Client: How does a binder grip a site that mixes charged side chains with nonpolar patches and exposed backbone? My target is a DUF3368 domain-containing protein from the Bacteroidota/Chlorobiota group.

Target sequence: MKRPRRVVSGTSLLISLEKIEGGYTFLGQLYDNVLIPPEVLRELAAGAFGSGEAYLSHFGIGDLLQVEASRRSKRDATEHLDPGEREVVELAVEFDLPLLIEEEAGRTVAREIGLGISGSAGQLLQAVRGEIIGPNQASQMITELKRKGRINQQVFEGVKRAIDEEA

Starting minibinder, 73 residues: MLELDDLEQLNEAKRRLAARGASDELLHAFFIDYIVGGFSPAPRELRREKYEALKRGDGAEALRLRERILAYR

Co-folded model of the target and the binder:
């Protein structure tokens, strides 16, 4: 099975990886490009960075993250989403790409449209299944996500069970 | 924040499937589908139909659709 080398990502997924050791390195092992709308870059840089460029430079991810605005008219199904989530879903539809998104409202709309979706914990499991990282590394990273409050106990236990089954 | 809300949808679907007699193995597979695996070359409409079957607790239809989706590997 061919894995996608391009993906669209929402803000919460990227923050989860930002908070753990090697998170952006891991993302680069999975994808050649991660498309984000301009609103996502603004959200990532908010508070701590003077600009989106400062954010990208600080984490060394300017070659990985590609800022892209949707050119299509926005659909009614996304109207109720926060602006960043709306832009993320619309961009994924426009480019016909899977979507990394963690927030329920956006995930619900993406599922209703039929987009492929995943989150940080799910990407660790896929990476083990694809032999991109080992089960020990994935277990360390999923534990760190749990410790940092990015996933809850039920998600941790379910994904950890699946990682262990791949060993 | 990740993702009590996503678990609420999953738990609702799981409860409906369990009420219709779904096995632990099937429930775990759909948990993994929700968290991990929407990255398939299967048509979007097919994945939408599976999601709708899960929402209404139709485990037999969800399983049939899951098998068709996996065939696109």
């Amino acid at each position: 099975m061919k894995r996608p080398r391009r993906v669209v990502s929402g803000t919460s997924l990227l923050i989860s990886l930002e908070k753990i050791e090697g998170g952006y390195t891991f993302l680069g092992q999975l994808y050649d490009n991660v498309l984000i709308p301009p609103e996502v870059l603004r959200e990532l840089a908010a508070g701590a960075f003077g600009s989106g460029e400062a954010y990208l430079s600080h984490f060394g991810i300017g070659d990985l993250l590609q800022v892209e605005a949707s050119r299509r008219s926005k659909r009614d199904a996304t109207e109720h989403l926060d602006p960043g989530e709306r832009e993320v879903v619309e961009l994924a539809v426009e480019f016909d790409l899977p979507l990394l998104i963690e927030e329920e409202a956006g995930r619900t709309v993406a599922r209703e449209i039929g987009l492929g979706i995943s989150g940080s914990a799910g990407q660790l499991l896929q990476a083990v299944r694809g032999e991109i990282i080992g089960p020990n590394q994935a277990s360390q990273m999923i534990t760190e996500l749990k410790r940092k409050g990015r996933i809850n106990q039920q998600v941790f236990e379910g994904v950890k069970r699946a990682i262990d089954e791949e060993a | 924040m990740l993702e009590l809300d996503d678990l609420e949808q999953l738990n609702e679907a799981k409860r409906r499937l369990a009420a219709r007699g779904a096995s632990d193995e099937l429930l775990h597979a759909f948990f993994i589908d929700y968290i991990v695996g929407g990255f398939s070359p299967a048509p979007r409409e097919l994945r939408r139909e599976k999601y709708e079957a899960l929402k209404r607790g139709d485990g037999a239809e969800a399983l049939r659709l899951r098998e068709r989706i996996l065939a696109y590997r």

Consultant: It needs several kinds of chemistry. Binder D6 pairs with target R107 and R111, while binder R44 and K55 pair with target D96 and E112. Binder L7, F31 and I32 supply nonpolar contact. All structures and binding outcomes here are computed, with nothing measured in an assay.

Client: What is the expected effect of R48K on binding?

Consultant: Essentially none is expected. In the binder's third helix, arginine lies against target E112, I113 and G114, while lysine reaches only E112. The extra contacts seem dispensable, and the start remains the working design.

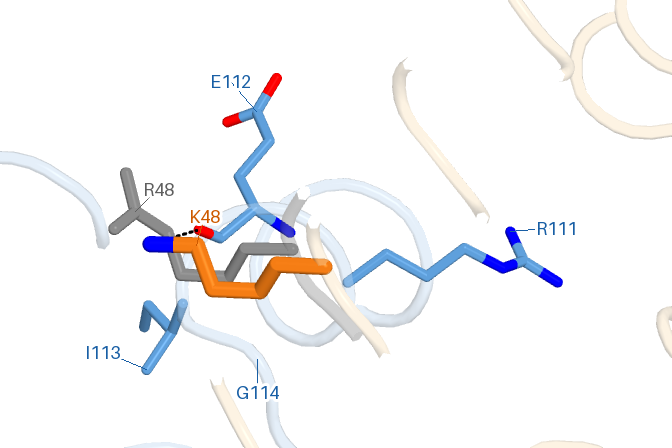
R48K near target R111, E112, I113 and G114, with the old side chain gray, the new one orange and target residues blue. Dashes in these pictures mark polar contacts in a single prediction; only those that persist from model to model count as bonds in the text.

Client: What does H28T/F39Y do to binding?

Consultant: Decline, as predicted. Binder H28, in helix 2, meets target G158 and R161, and binder loop residue F39 sits among target P4, P98 and L100. The variant cannot be placed reliably, so neither change can be singled out. Both are set aside.

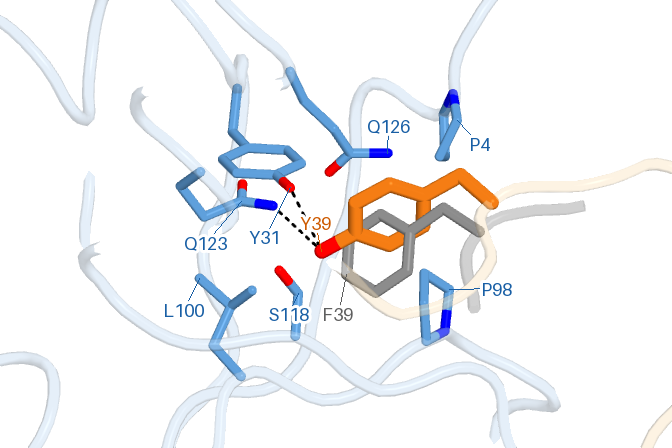
F39Y near target P4, Y31, P98, L100 and S118.

Client: Judge H28L/R47M: does binding drop?

Consultant: Yes, predicted binding drops. Methionine cannot replace the hydrogen bond from R47, in binder helix 3, to the backbone of target G114. That may matter, but the ring at binder position 28 goes too, and the new arrangement is uncertain. Neither change stays.

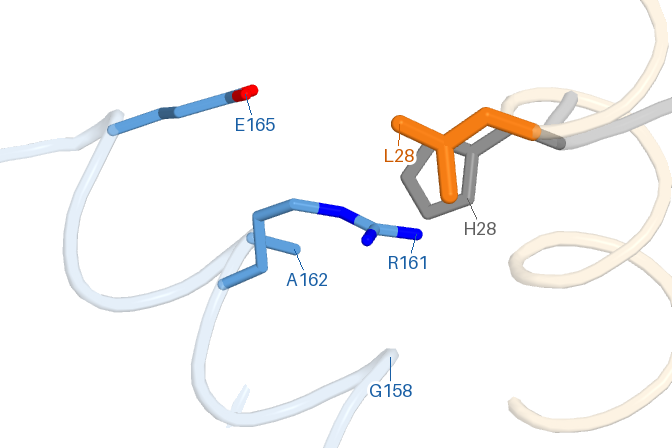
H28L near target G158, R161, A162 and E165.

Client: After K55E/R73L, how well does it bind?

Consultant: Less well, the prediction says, so both are left out. K55E reverses a helix 3 charge that pairs with target E112, plausibly causing repulsion. The binder's terminal R73 has no lasting target contact to lose. With no dependable model of this complex, the blame is tentative.

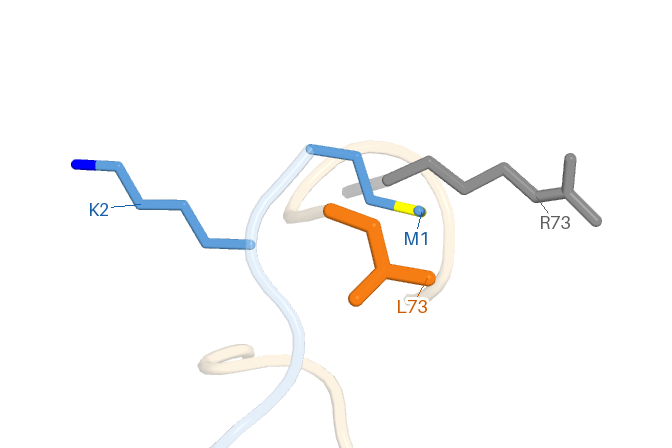
R73L near target M1 and K2.

Client: What effect should I expect from L2Y/Y34W?

Consultant: It is expected to enhance binding, and both changes enter the working design. Binder loop position 2 still touches target R150. In helix 2, tryptophan keeps tyrosine's contact with target R111 and the backbone hydrogen bonds to R107 and R111. Its broader ring may suit arginine's flat end, though this step cannot separate the changes.

Elsewhere, binder L4, I35 and G37 gain contacts with target N152, A121 and I117 respectively, while binder K55 loses its salt bridge.

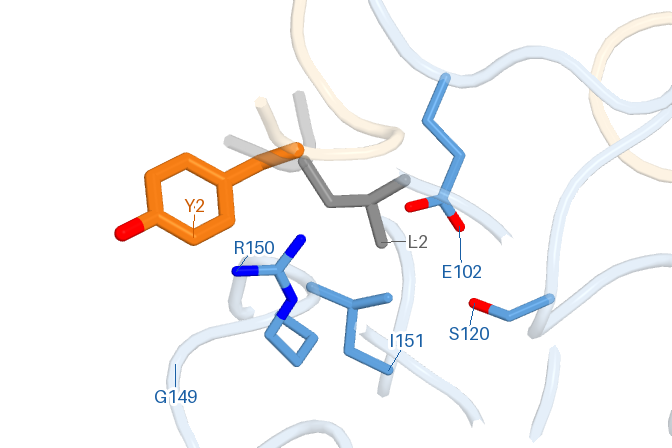
L2Y near target E102, G149, R150 and I151.

Client: Give me a verdict on L7Q.

Consultant: Decline is the prediction. In binder helix 1, leucine rests against target Q154 and V155. Glutamine hydrogen-bonds to Q154 but leaves V155, and binder I35 loses a backbone hydrogen bond to target S118. Nonpolar contact seems worth more here, so L7 stays.

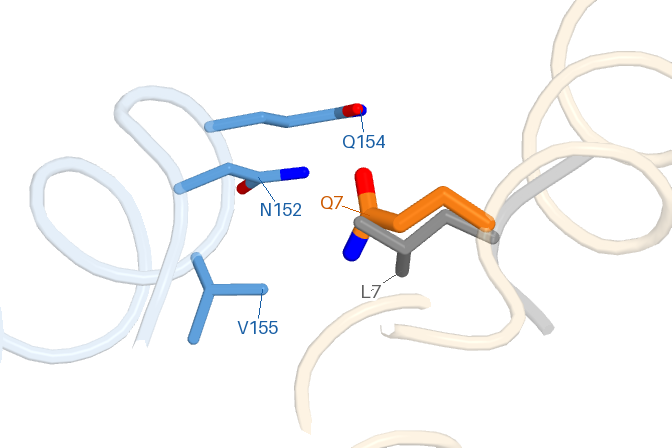
L7Q near target N152, Q154 and V155.

Client: Does binding drop with Y2S?

Consultant: No, modelled binding holds about steady. Serine gives up target R150 and only grazes E104. The ring at binder position 2 therefore looks unnecessary, which points indirectly to W34 for the earlier gain. The working design retains Y2.

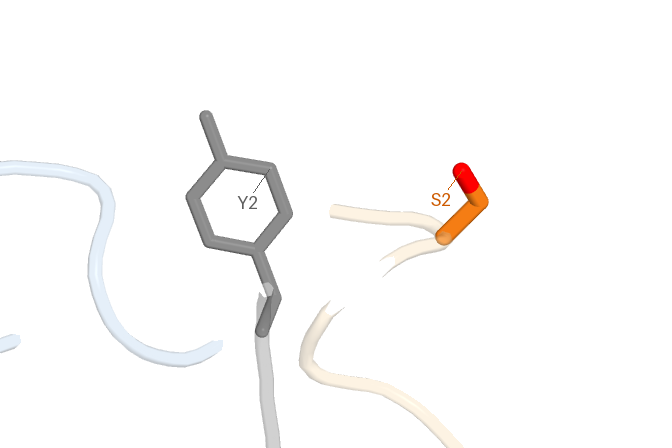
Y2S, with the old binder laid onto the new pose and no target residue close enough to draw.

Client: How well does it bind after H28F?

Consultant: Better than before, by prediction, and F28 is carried forward. In the working design, histidine touches only target R161, whereas phenylalanine also covers G158. Glycine leaves an open patch on a helix, which a flat nonpolar ring may cover well. The gain comes despite lost contacts at binder I32, V36 and G37.

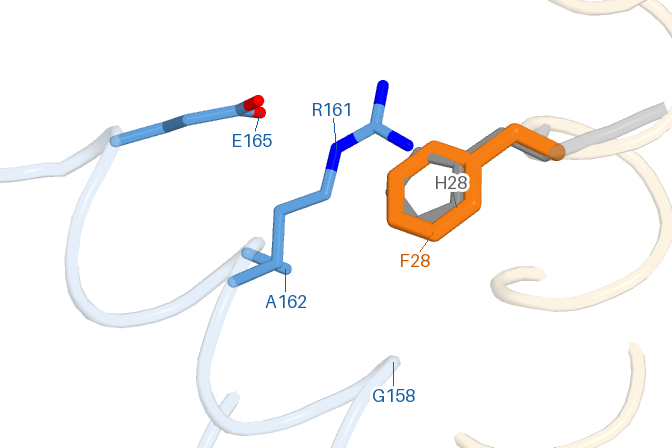
H28F near target G158, R161, A162 and E165.

Client: With F28 in place, what is expected of L7Q?

Consultant: It is expected to diminish binding again. Glutamine hydrogen-bonds to target Q154 but loses leucine's packing against Q154 and V155. That strengthens the case for a nonpolar side chain, and leucine remains.

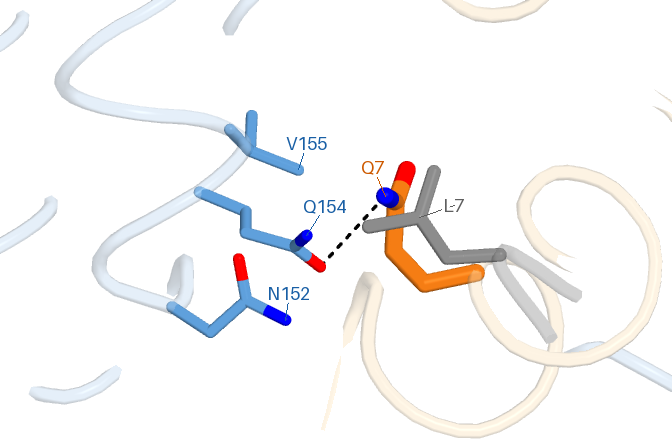
L7Q beside target N152, Q154 and V155.

Client: And N11H?

Consultant: Decline, in the model. In binder helix 1, both residues hydrogen-bond to target Q154, and histidine adds packing against it. The contacts do not explain the loss. N11 is kept.

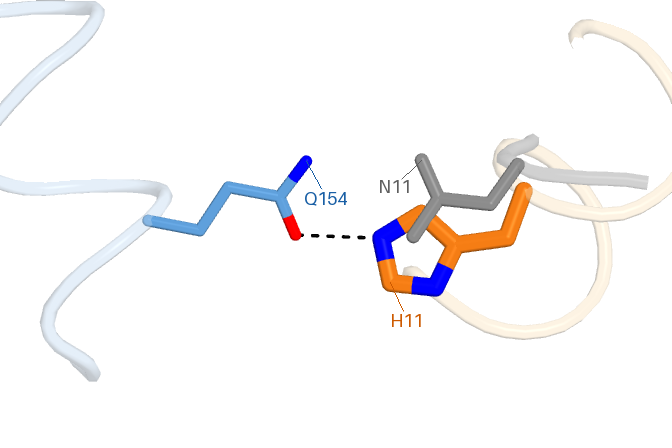
N11H near target Q154.

Client: Does D5L make binding drop?

Consultant: Yes, computed binding falls, and the change is discarded. Binder loop residue D5 only brushes target E102 and E104. Leucine leans on target R107, while neighbouring binder D6 loses its salt bridges to R107 and R111. The new contact apparently comes at the expense of more valuable ones.

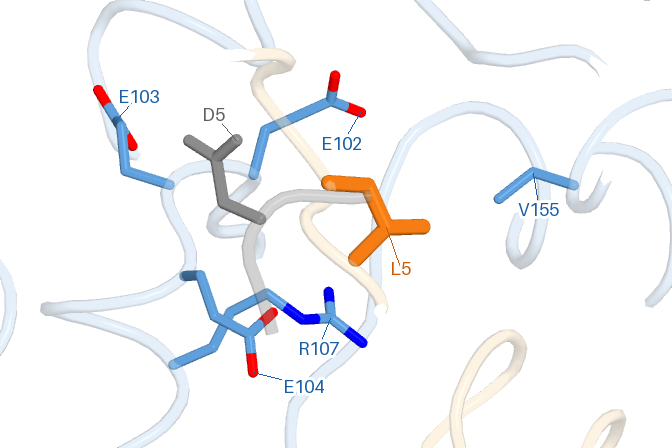
D5L near target E102, E103, E104 and R107.

Client: How does the binder fare after F28Q?

Consultant: It is predicted to bind less well. Glutamine keeps target R161 but uncovers G158. A salt bridge gained between binder D24 and target R161 does not appear to compensate, so F28 stays.

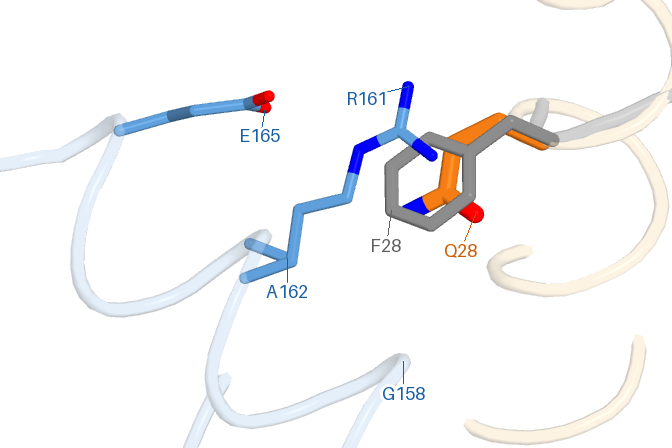
F28Q near target G158, R161, A162 and E165.

Client: What is the expected effect of Q9H?

Consultant: Weaker binding is expected. Q9, in binder helix 1, lightly touches target T108, while histidine finds no consistent partner. So faint a contact hardly explains the result, especially as binder K55 regains its salt bridge. Q9 remains.

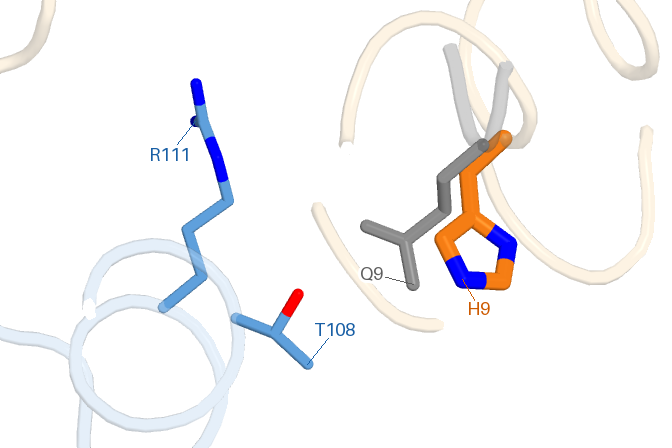
Q9H near target T108 and R111.

Client: Sum up I32E/I35H.

Consultant: Decline, and the predicted loss is large. In binder helix 2, I32 meets target L125, while I35 meets A121 and makes a backbone hydrogen bond to S118. Glutamate instead pairs with target R129, and histidine shifts to V155. Polar groups probably suit this nonpolar stretch poorly, though neither change is isolated. Both isoleucines stay.

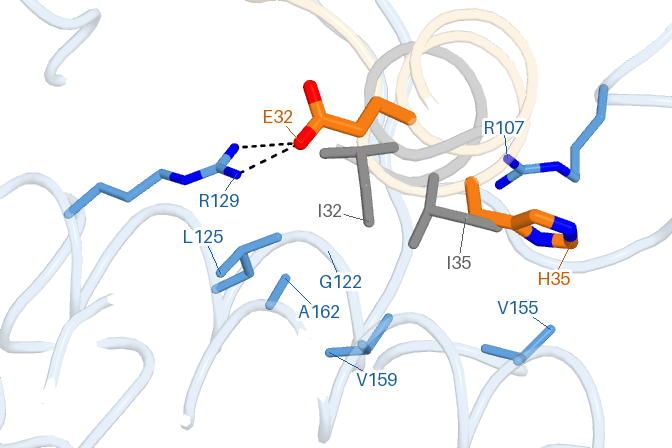
I32E/I35H near target G122, L125, R129 and V155.

Client: Judge F28M: does binding drop?

Consultant: Yes, it is predicted to drop. Methionine loses target G158 and scarcely reaches R161. Being nonpolar seems insufficient without the ring's shape, so the working design keeps phenylalanine.

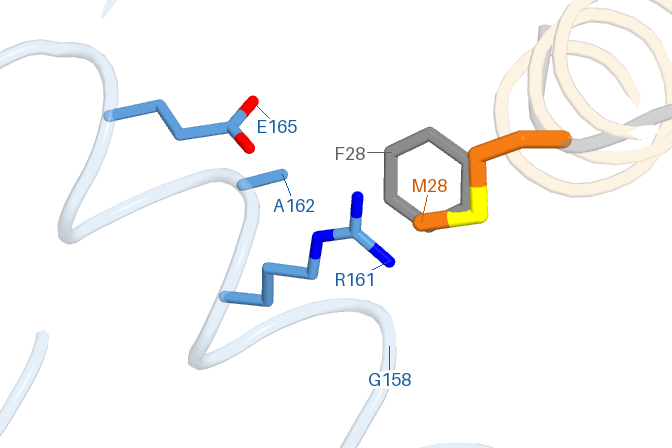
F28M near target G158, R161, A162 and E165.

Client: After D5S, how well does it bind?

Consultant: Probably better, according to the model, and S5 is adopted. Like aspartate, serine only skims target E104, but binder D6 gains a backbone hydrogen bond to that residue, and binder F28 and I32 reach target A162. Removing a negative charge beside glutamates may help. Leucine removes it too, so a small polar residue that spares D6's salt bridges seems to matter.

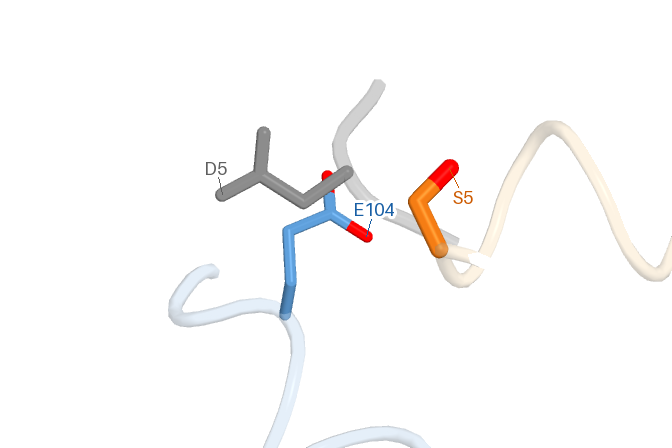
D5S near target E104, with the old binder laid onto the new pose.

Client: Which design ranks best overall?

Consultant: The one carrying L2Y/D5S/H28F/Y34W, which is predicted to bind far better than the start and has a confidently modelled interface.

Its sequence: MYELSDLEQLNEAKRRLAARGASDELLFAFFIDWIVGGFSPAPRELRREKYEALKRGDGAEALRLRERILAYR

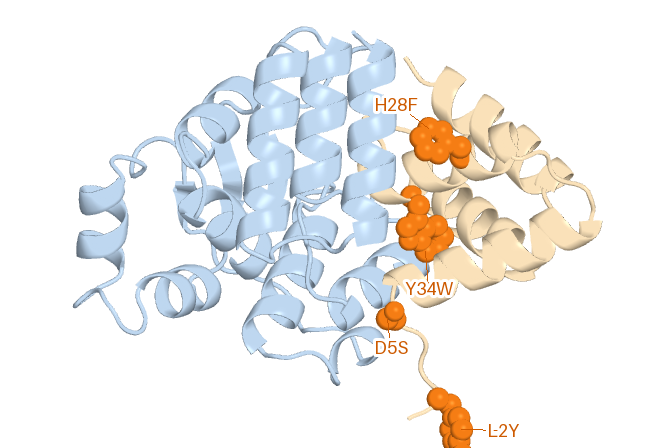
The whole final complex, target pale blue and binder pale orange, with side chains that differ from the start as orange spheres.

Client: What does this target want from a binder?

Consultant: The predictions favor a nonpolar centre: binder L7 against target V155, binder F28 and F31 over target G158, and binder I32 and V36 against target L125. Binder I35 and V36 add backbone hydrogen bonds to target S118, and binder F39 meets target P4.

Around that centre, they favor an acid at binder position 6 for target R107 and R111, with a small neutral neighbour at 5. Binder W34 and Y51 lay aromatic rings against target R111, and binder R44 pairs with target D96. The amides of binder Q9 and N11 hydrogen-bond to target T108 and Q154. Binder positions 2 and 48 look more tolerant.

On the binder, they disfavor glutamine at 7, glutamine or methionine at 28, histidine at 9 or 11, leucine at 5, and above all the polar pair I32E/I35H. A new hydrogen bond or salt bridge does not appear to repay lost nonpolar packing here.